A tryptophan set in a short helical stretch, between a phenylalanine and an arginine, was the most distinctive residue of this site on a gammaproteobacterial formate dehydrogenase. Nearby lay a glycine-rich loop and the target's N-terminus. The binder was a nanobody, numbered here sequentially along its chain. Every complex was modeled, and every binding outcome is a prediction from those models rather than a measurement.

Target sequence: MSVKQINHLVKMANQIALNMAAWGDEEAVAEKTGEHIEKFWTRAMREQLLDFWRAGGEDLCPVVCRVLASMDETN

Starting nanobody, the first reference: QVQLQESGGGLVQPGGSLRLSCAASGSTFSINGMGWYRQAPGKQRELVAAITSSGKALYADSVKGRFTISRDNAKNTVYLQMNSLKPEDTAVYYCTAWDLRSNVKYWGQGTQVTVSS

Predicted starting complex, target first:
């Protein structure tokens, strides 16, 4: 896994979370962000971002960290 | 908390090899990721390699194929095998450990790696 590929995934995930901010409640924002990633990202993309977070991920916004922690819990 | 102790830095000729080690001690139960950053004079610190507790590794493009990260979970120790070293690899190398429970990243003091003729 290369840093360049993962930086792109980080930016995409943070942008999705920003787009969901209109839901207001941080639990709802995280839920909608996670639904979008589950629906539109490939398994490989989701696994790469999750492993990056486990390895000490940088530049992930709090909402995305919450989504990834939830994914780690179910895996 | 967590203390990190680096070793293995030094002076080496281009094309040579070095192996860095970093041992974590203290409250290490929720440490997952461990890794290495480097900072050259006048440059921003950059990620070199990181590894999860399950052994999944990430590399900067500039070191992929030349550097190998590994870890011994029983010793809470991470290693960086650096082969085919180039002058541009010259930097201070910092060990890191990532605590998923507290969301805290710990940093070592750094070890100098110099690649010069």
């Amino acid at each position: 896994m290369s840093v360049k590929q993962i930086n792109h995934l980080v930016k995409m995930a943070n942008q999705i979370a920003l787009n969901m901010a209109a839901w207001g409640d941080e639990e709802a924002v995280a839920e909608k962000t996670g639904e979008h990633i589950e629906k539109f990202w490939t398994r490989a993309m989701r696994e790469q971002l999750l492993d990056f977070w486990r390895a000490g991920g940088e530049d992930l916004c709090p909402v995305v960290c919450r989504v990834l922690a939830s994914m780690d819990e179910t895996n | 908390q967590v203390q990190l102790q680096e070793s293995g830095g030094g002076l080496v000729q281009p094309g040579g090899s070095l192996r860095l080690s970093c041992a974590a001690s203290g409250s290490t139960f929720s440490i997952n990721g461990m890794g290495w950053y480097r900072q050259a004079p006048g440059k921003q610190r950059e990620l070199v390699a990181a590894i999860t507790s399950s052994g999944k590794a990430l590399y900067a493009d500039s070191v992929k194929g030349r550097f190998t990260i590994s870890r011994d979970n029983a010793k809470n120790t991470v290693y960086l095998q650096m082969n085919s070293l180039k002058p541009e690899d010259t930097a201070v190398y910092y060990c890191t450990a990532w605590d998923l429970r507290s969301n805290v990243k710990y940093w070592g003091q750094g070890t100098q790696v110099t690649v010069s003729s």

Each candidate was made from the reference, the best design so far, and compared with it.

## Candidate 1: K56L

K56L sharply decreased predicted affinity. Lys56, in the binder's CDR2, had lain against the target's Asp51 and formed a salt bridge with it. Leucine cannot pair with a carboxylate, which may explain why the model found no reliable placement.

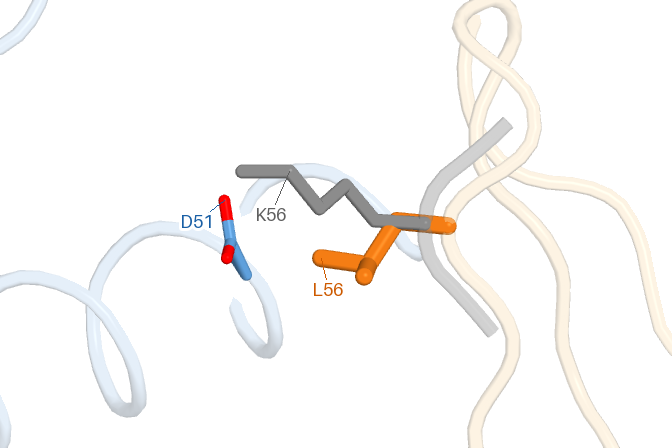
K56L beside target Asp51, with the old side chain gray, the new one orange and target residues blue. Here and below, any dashes link polar atoms that lie close in one sampled model; the description keeps to bonds found in a majority of the models.

## Candidate 2: L58G

With L58G, predicted binding was much weaker. The binder's Leu58, also in CDR2, had rested on target Met1, Ser2, Val3 and Phe52. Glycine probably left this largely hydrophobic patch uncovered and loosened the backbone, and the docking became uncertain.

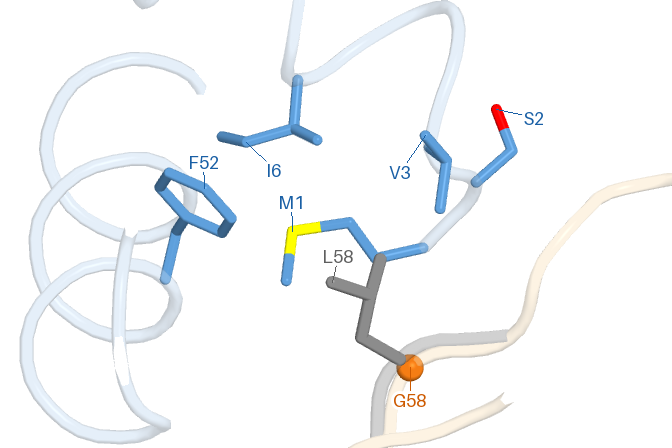
L58G laid onto the earlier pose, near target Met1, Val3 and Phe52.

## Candidate 3: L58W

L58W left predicted affinity about the same. Tryptophan kept target Met1 and Phe52, traded Ser2 and Val3 for Ile6, Asp51 and Ala55, and came with a new backbone hydrogen bond from binder Ala57 to target Met1. The patch evidently had room for a large ring, but wider contact brought no net gain, and leucine stayed.

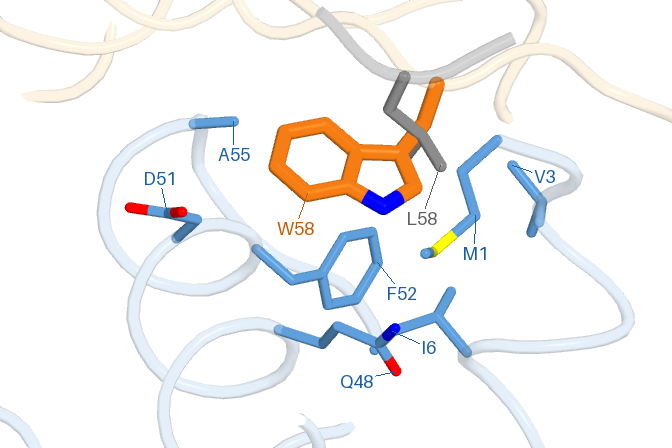
L58W among target Met1, Ile6, Asp51, Phe52 and Ala55.

## Candidate 4: I51W and L100F

I51W with L100F was far less likely to bind, by the model. The binder's Ile51 in CDR2 had only grazed target Ala55, while its Leu100 in CDR3 had leaned on target Trp53. No dependable complex emerged. Either bulkier side chain could have been responsible, by disturbing the nanobody or crowding the interface.

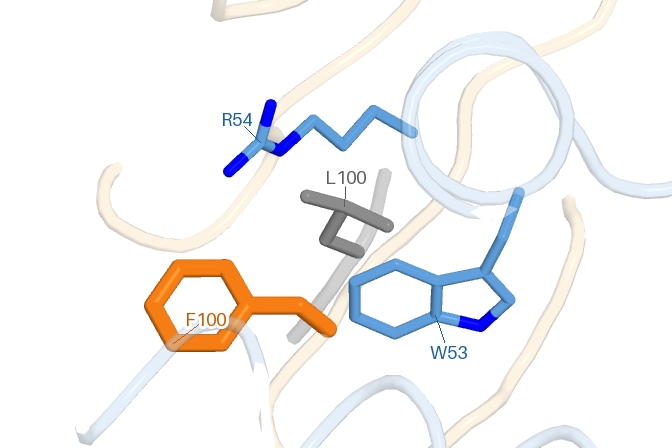
L100F near target Trp53 and Arg54.

## Candidate 5: A57T and K105N

Together, A57T and K105N were expected to hurt badly. Binder Ala57 in CDR2 had little contact with target Met1. Lys105 in CDR3 did more, touching target Gly56, hydrogen-bonding to its backbone and forming a salt bridge with Glu58. Asparagine lacks that reach and charge, but with no trustworthy pose, threonine could not be excluded as a cause.

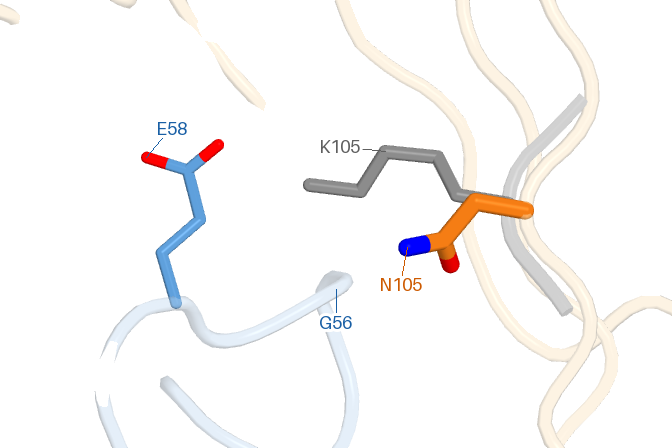
K105N laid onto the earlier pose, by target Gly56 and Glu58.

## Candidate 6: T52G and Y59D

Predicted affinity fell steeply with T52G and Y59D. In the binder's CDR2, Thr52 had covered target Arg54 and Ala55, and Tyr59 had made backbone hydrogen bonds with target Met1 and Val3. Glycine removed a packing side chain, and aspartate tends to disfavor extended strands. Either might account for the unsettled docking.

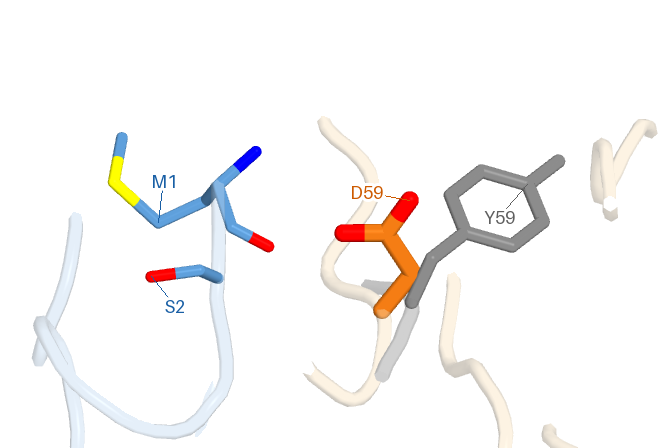
Y59D near target Met1 and Ser2.

## Candidate 7: N32D and T52N

N32D with T52N gave weaker predicted binding. Binder Asn32 in CDR1 and Thr52 had both touched target Arg54, with Thr52 also meeting Ala55. An aspartate near arginine looks attractive on paper, but the model could not place this candidate reliably. Any benefit may have been masked by the loss of threonine's methyl group.

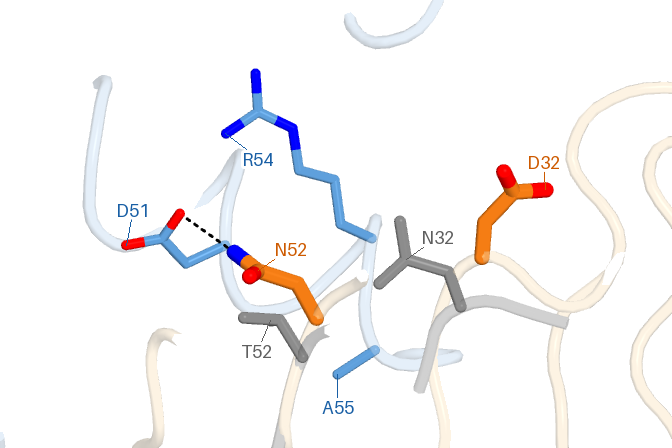
T52N and N32D around target Asp51, Arg54 and Ala55.

## Candidate 8: K105Y

K105Y made binding much less likely, by the model, and no convincing complex formed. This time the binder's Lys105 changed alone. Its slender chain and terminal amine seemed to suit target Gly56 and Glu58 in a way that a rigid, neutral ring could not reproduce.

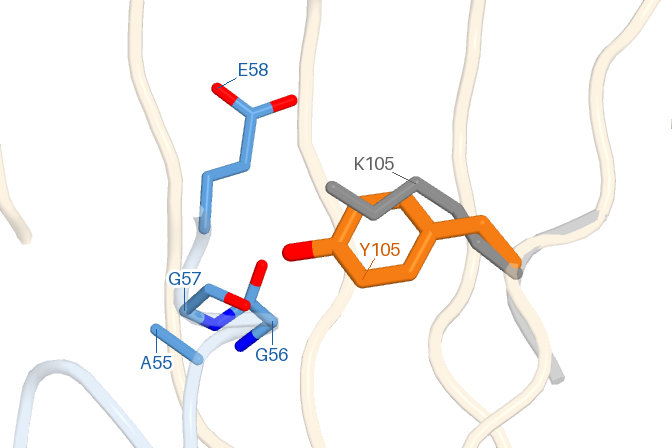
K105Y laid onto the earlier pose, along target Ala55, Gly56, Gly57 and Glu58.

## Candidate 9: L100R

L100R increased predicted affinity. Like leucine, the binder's new arginine lay against target Trp53, but it also formed a salt bridge with target Asp72. A long side chain with a positive tip can plausibly serve both an aromatic face and an acid beyond it.

Elsewhere, binder Trp98 exchanged its hydrogen bond to the target's Trp53 backbone for packing against that residue. Binder Tyr37 lost its hydrogen bond to target Glu58, and binder Leu58 slipped off target Val3. This candidate became the reference, carrying L100R forward.

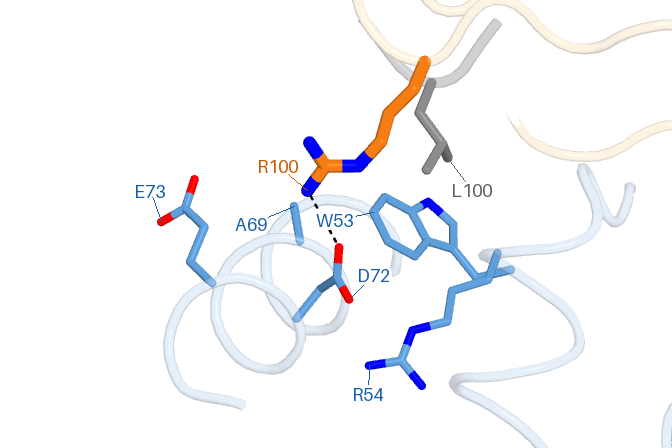
L100R with target Trp53, Arg54 and Asp72.

## Candidate 10: I51E and R100D

Combining I51E and R100D was expected to hurt greatly. Aspartate at binder position 100 put a negative charge where arginine had paired with target Asp72. Glutamate replaced the binder's Ile51, which scarcely met the target and may have supported the fold. The pose was unreliable, and the two effects could not be separated.

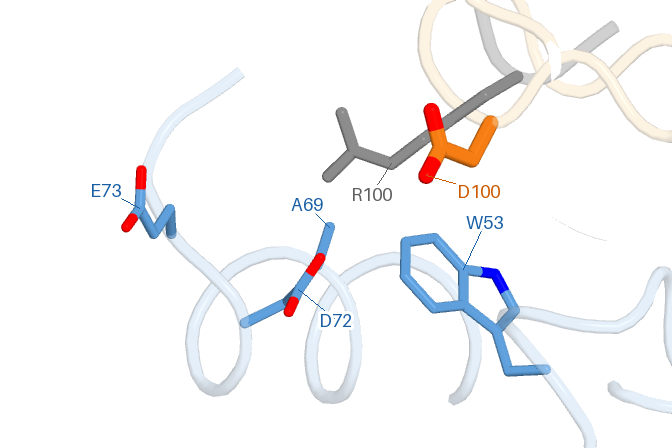
R100D near target Trp53, Asp72 and Glu73.

## Candidate 11: L58F

Predicted binding was stronger with L58F. In the reference, binder Leu58 reached only target Met1 and Phe52, whereas phenylalanine added Ile6, Asp51 and Ala55. Binder Ala57 gained a backbone hydrogen bond with target Met1, and binder Tyr37 regained its bond to target Glu58. The binder's Lys105 lost its salt bridge with that glutamate but bonded to the target's Gly57 backbone.

A flat, nonpolar ring probably filled the patch well. Tryptophan had reached the same residues without benefit, albeit in an earlier reference, so contacts alone did not explain the difference. L58F joined L100R in the new reference.

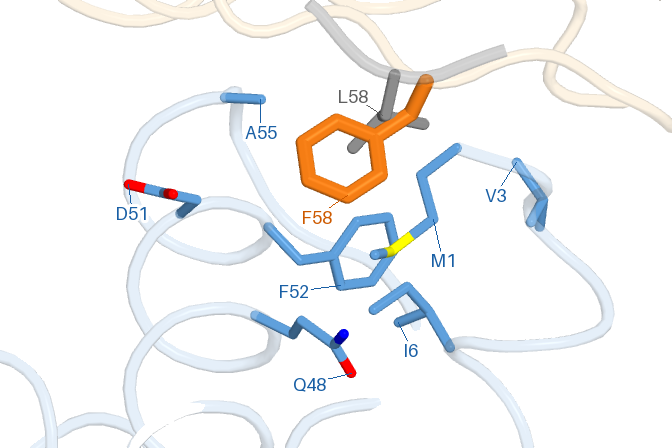
L58F among target Met1, Ile6, Asp51, Phe52 and Ala55.

## Candidate 12: R100M

R100M decreased predicted affinity. The binder's methionine still lay on target Trp53 but could not form the salt bridge with Asp72. Binder Asn32 gained contact with target Arg54, while binder Lys105 lost its bond to target Gly57. With both leucine and methionine trailing arginine, the positive charge appeared to matter.

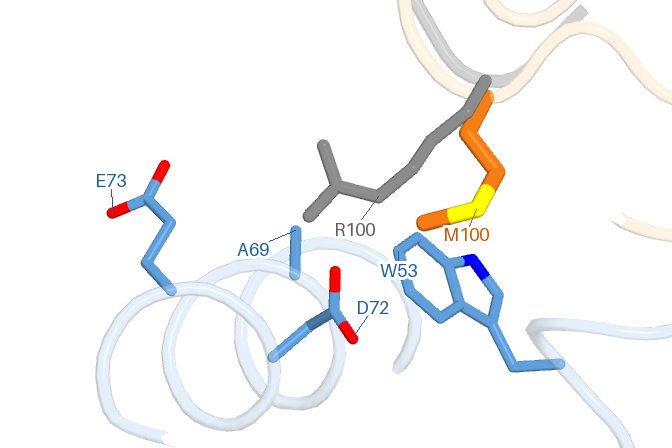
R100M near target Trp53 and Asp72.

## Candidate 13: G33E and F58I

By the model, G33E with F58I was far less likely to bind, and its placement was uncertain. Binder Gly33 in CDR1 had made a backbone hydrogen bond with target Arg54, a close approach that might leave no room for glutamate. Isoleucine also removed the binder's ring from the patch around target Phe52. Neither mutation was tested alone.

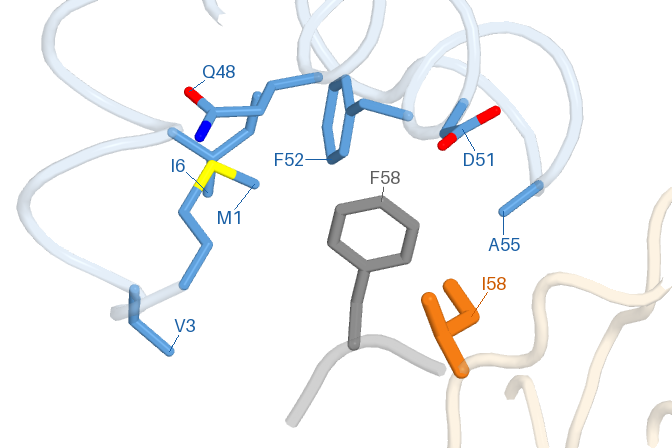
F58I near target Met1, Ile6, Phe52 and Ala55.

## Candidate 14: F58L and Y59N

F58L and Y59N together greatly weakened predicted binding. The binder's leucine touched target Met1, Val3 and Phe52 but gave up Ile6, Asp51 and Ala55. Its Asn59 only brushed the target's N-terminus, without tyrosine's backbone hydrogen bonds. Binder Ala57, Asp61 and Lys105 also lost contacts with target Met1, Lys4 and Gly57, respectively, although the salt bridge to target Glu58 returned. Leucine was already predicted to trail phenylalanine, and asparagine may have further loosened the backbone pairing.

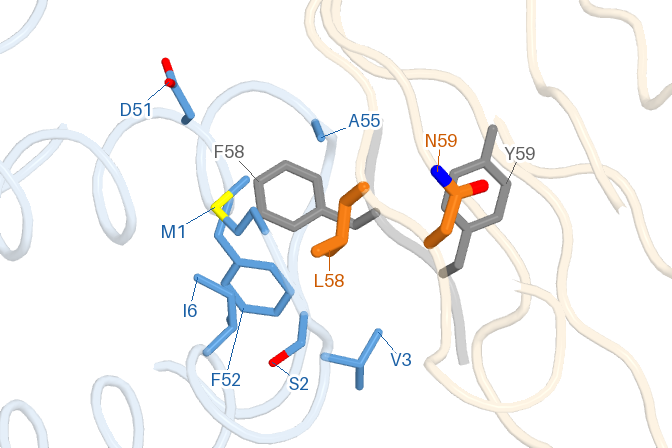
F58L and Y59N beside target Met1, Ser2, Val3 and Phe52.

## Candidate 15: K105R

K105R caused a large decrease in predicted affinity. The binder's lysine had bonded to the target's Gly57 backbone, whereas arginine bonded to and rested on Gly56. Binder Arg100 also ended up near the like-charged target Arg54. These shifts only partly explained so large a loss, but keeping the charge was evidently not enough. Lysine's compact tip may fit this loop better.

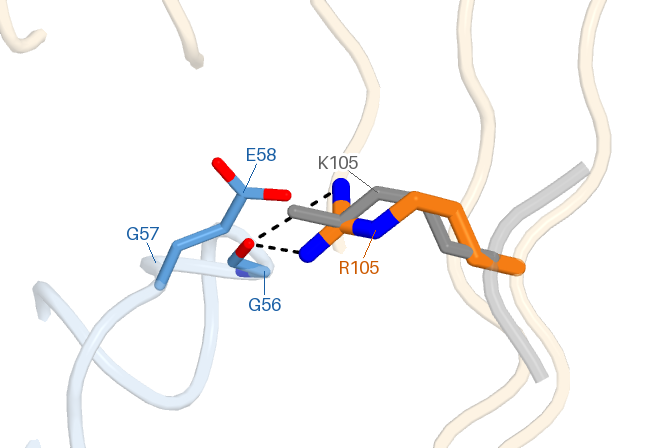
K105R beside target Gly56, Gly57 and Glu58.

## Candidate 16: Y59L

Predicted binding was essentially unchanged by Y59L. The binder's leucine kept both backbone hydrogen bonds, to target Met1 and Val3. This position apparently needed a side chain that preserved the backbone pairing, with no particular need for a ring. The reference kept tyrosine.

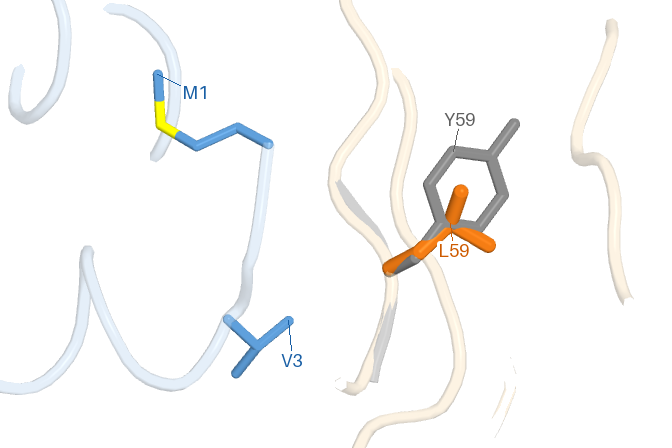
Y59L beside target Met1 and Val3.

## Candidate 17: F58Y

F58Y was expected to hurt severely. Adding one hydroxyl to the binder's Phe58 left the model without a credible pose. Since the larger tryptophan had been tolerated, bulk alone seemed an unlikely cause. The hydroxyl may have pointed into a tight, nonpolar spot near target Ile6 and Phe52.

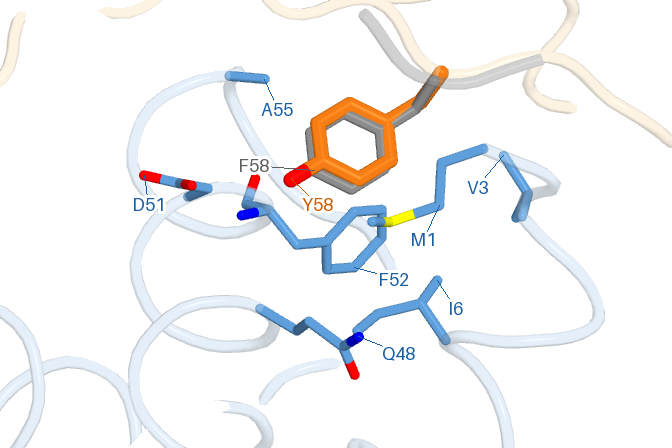
F58Y among target Met1, Ile6, Asp51, Phe52 and Ala55.

## Candidate 18: Y59L and W98F

Y59L with W98F increased predicted affinity. Binder Leu59 preserved the backbone bonds, and Phe98 in CDR3 touched target Trp53, Arg54 and Gly56, just as tryptophan had. Binder Asn32 gained contact with target Arg54, binder Ala50 met target Ala55, and framework Tyr37 bonded to the target's Gly57 backbone. Because Y59L alone had made no difference, W98F probably drove the gain, at least alongside leucine. Its smaller ring may have let the surfaces settle closer. Both mutations were kept.

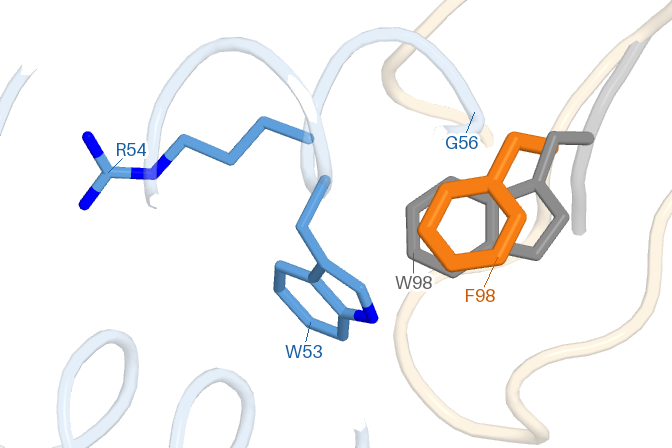
W98F against target Trp53, Arg54 and Gly56.

## What the target wants

Candidate 18 was the best design overall, carrying L58F, Y59L, W98F and L100R. Its predicted binding was far stronger than the starting nanobody's, with moderate confidence in the modeled interface.

Final sequence: QVQLQESGGGLVQPGGSLRLSCAASGSTFSINGMGWYRQAPGKQRELVAAITSSGKAFLADSVKGRFTISRDNAKNTVYLQMNSLKPEDTAVYYCTAFDRRSNVKYWGQGTQVTVSS

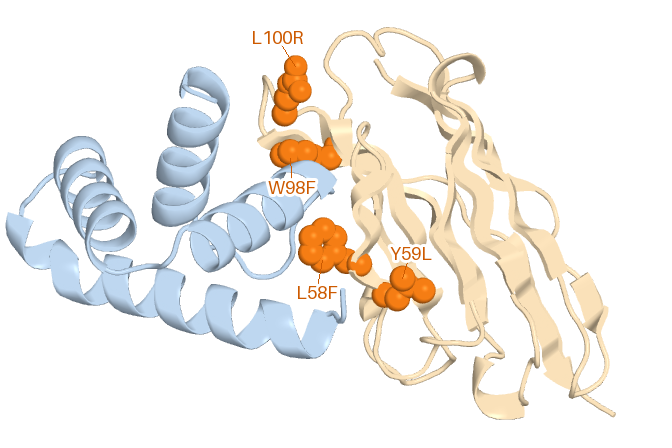
The final complex, with the target pale blue, the binder pale orange and the side chains that differ from the start as orange spheres.

The predictions favored phenylalanine at binder position 58, covering target Met1, Ile6, Phe52 and Ala55, with tyrosine or leucine at 59 preserving backbone bonds to the target's N-terminus. Around target Trp53, they favored phenylalanine at binder position 98 and arginine at 100, although that arginine's salt bridge to target Asp72 was absent from the final model. They also favored lysine at binder position 56, facing target Asp51, and at 105, facing the target's Gly56, Gly57 and Glu58.

The model argued against glycine or tyrosine at binder position 58, leucine at 56, methionine at 100, and tyrosine or even arginine at 105. The binder's Asn32, Gly33 and Thr52, around target Arg54, were changed only in double mutants. All of those were predicted to bind more weakly, which tentatively favored leaving these residues alone.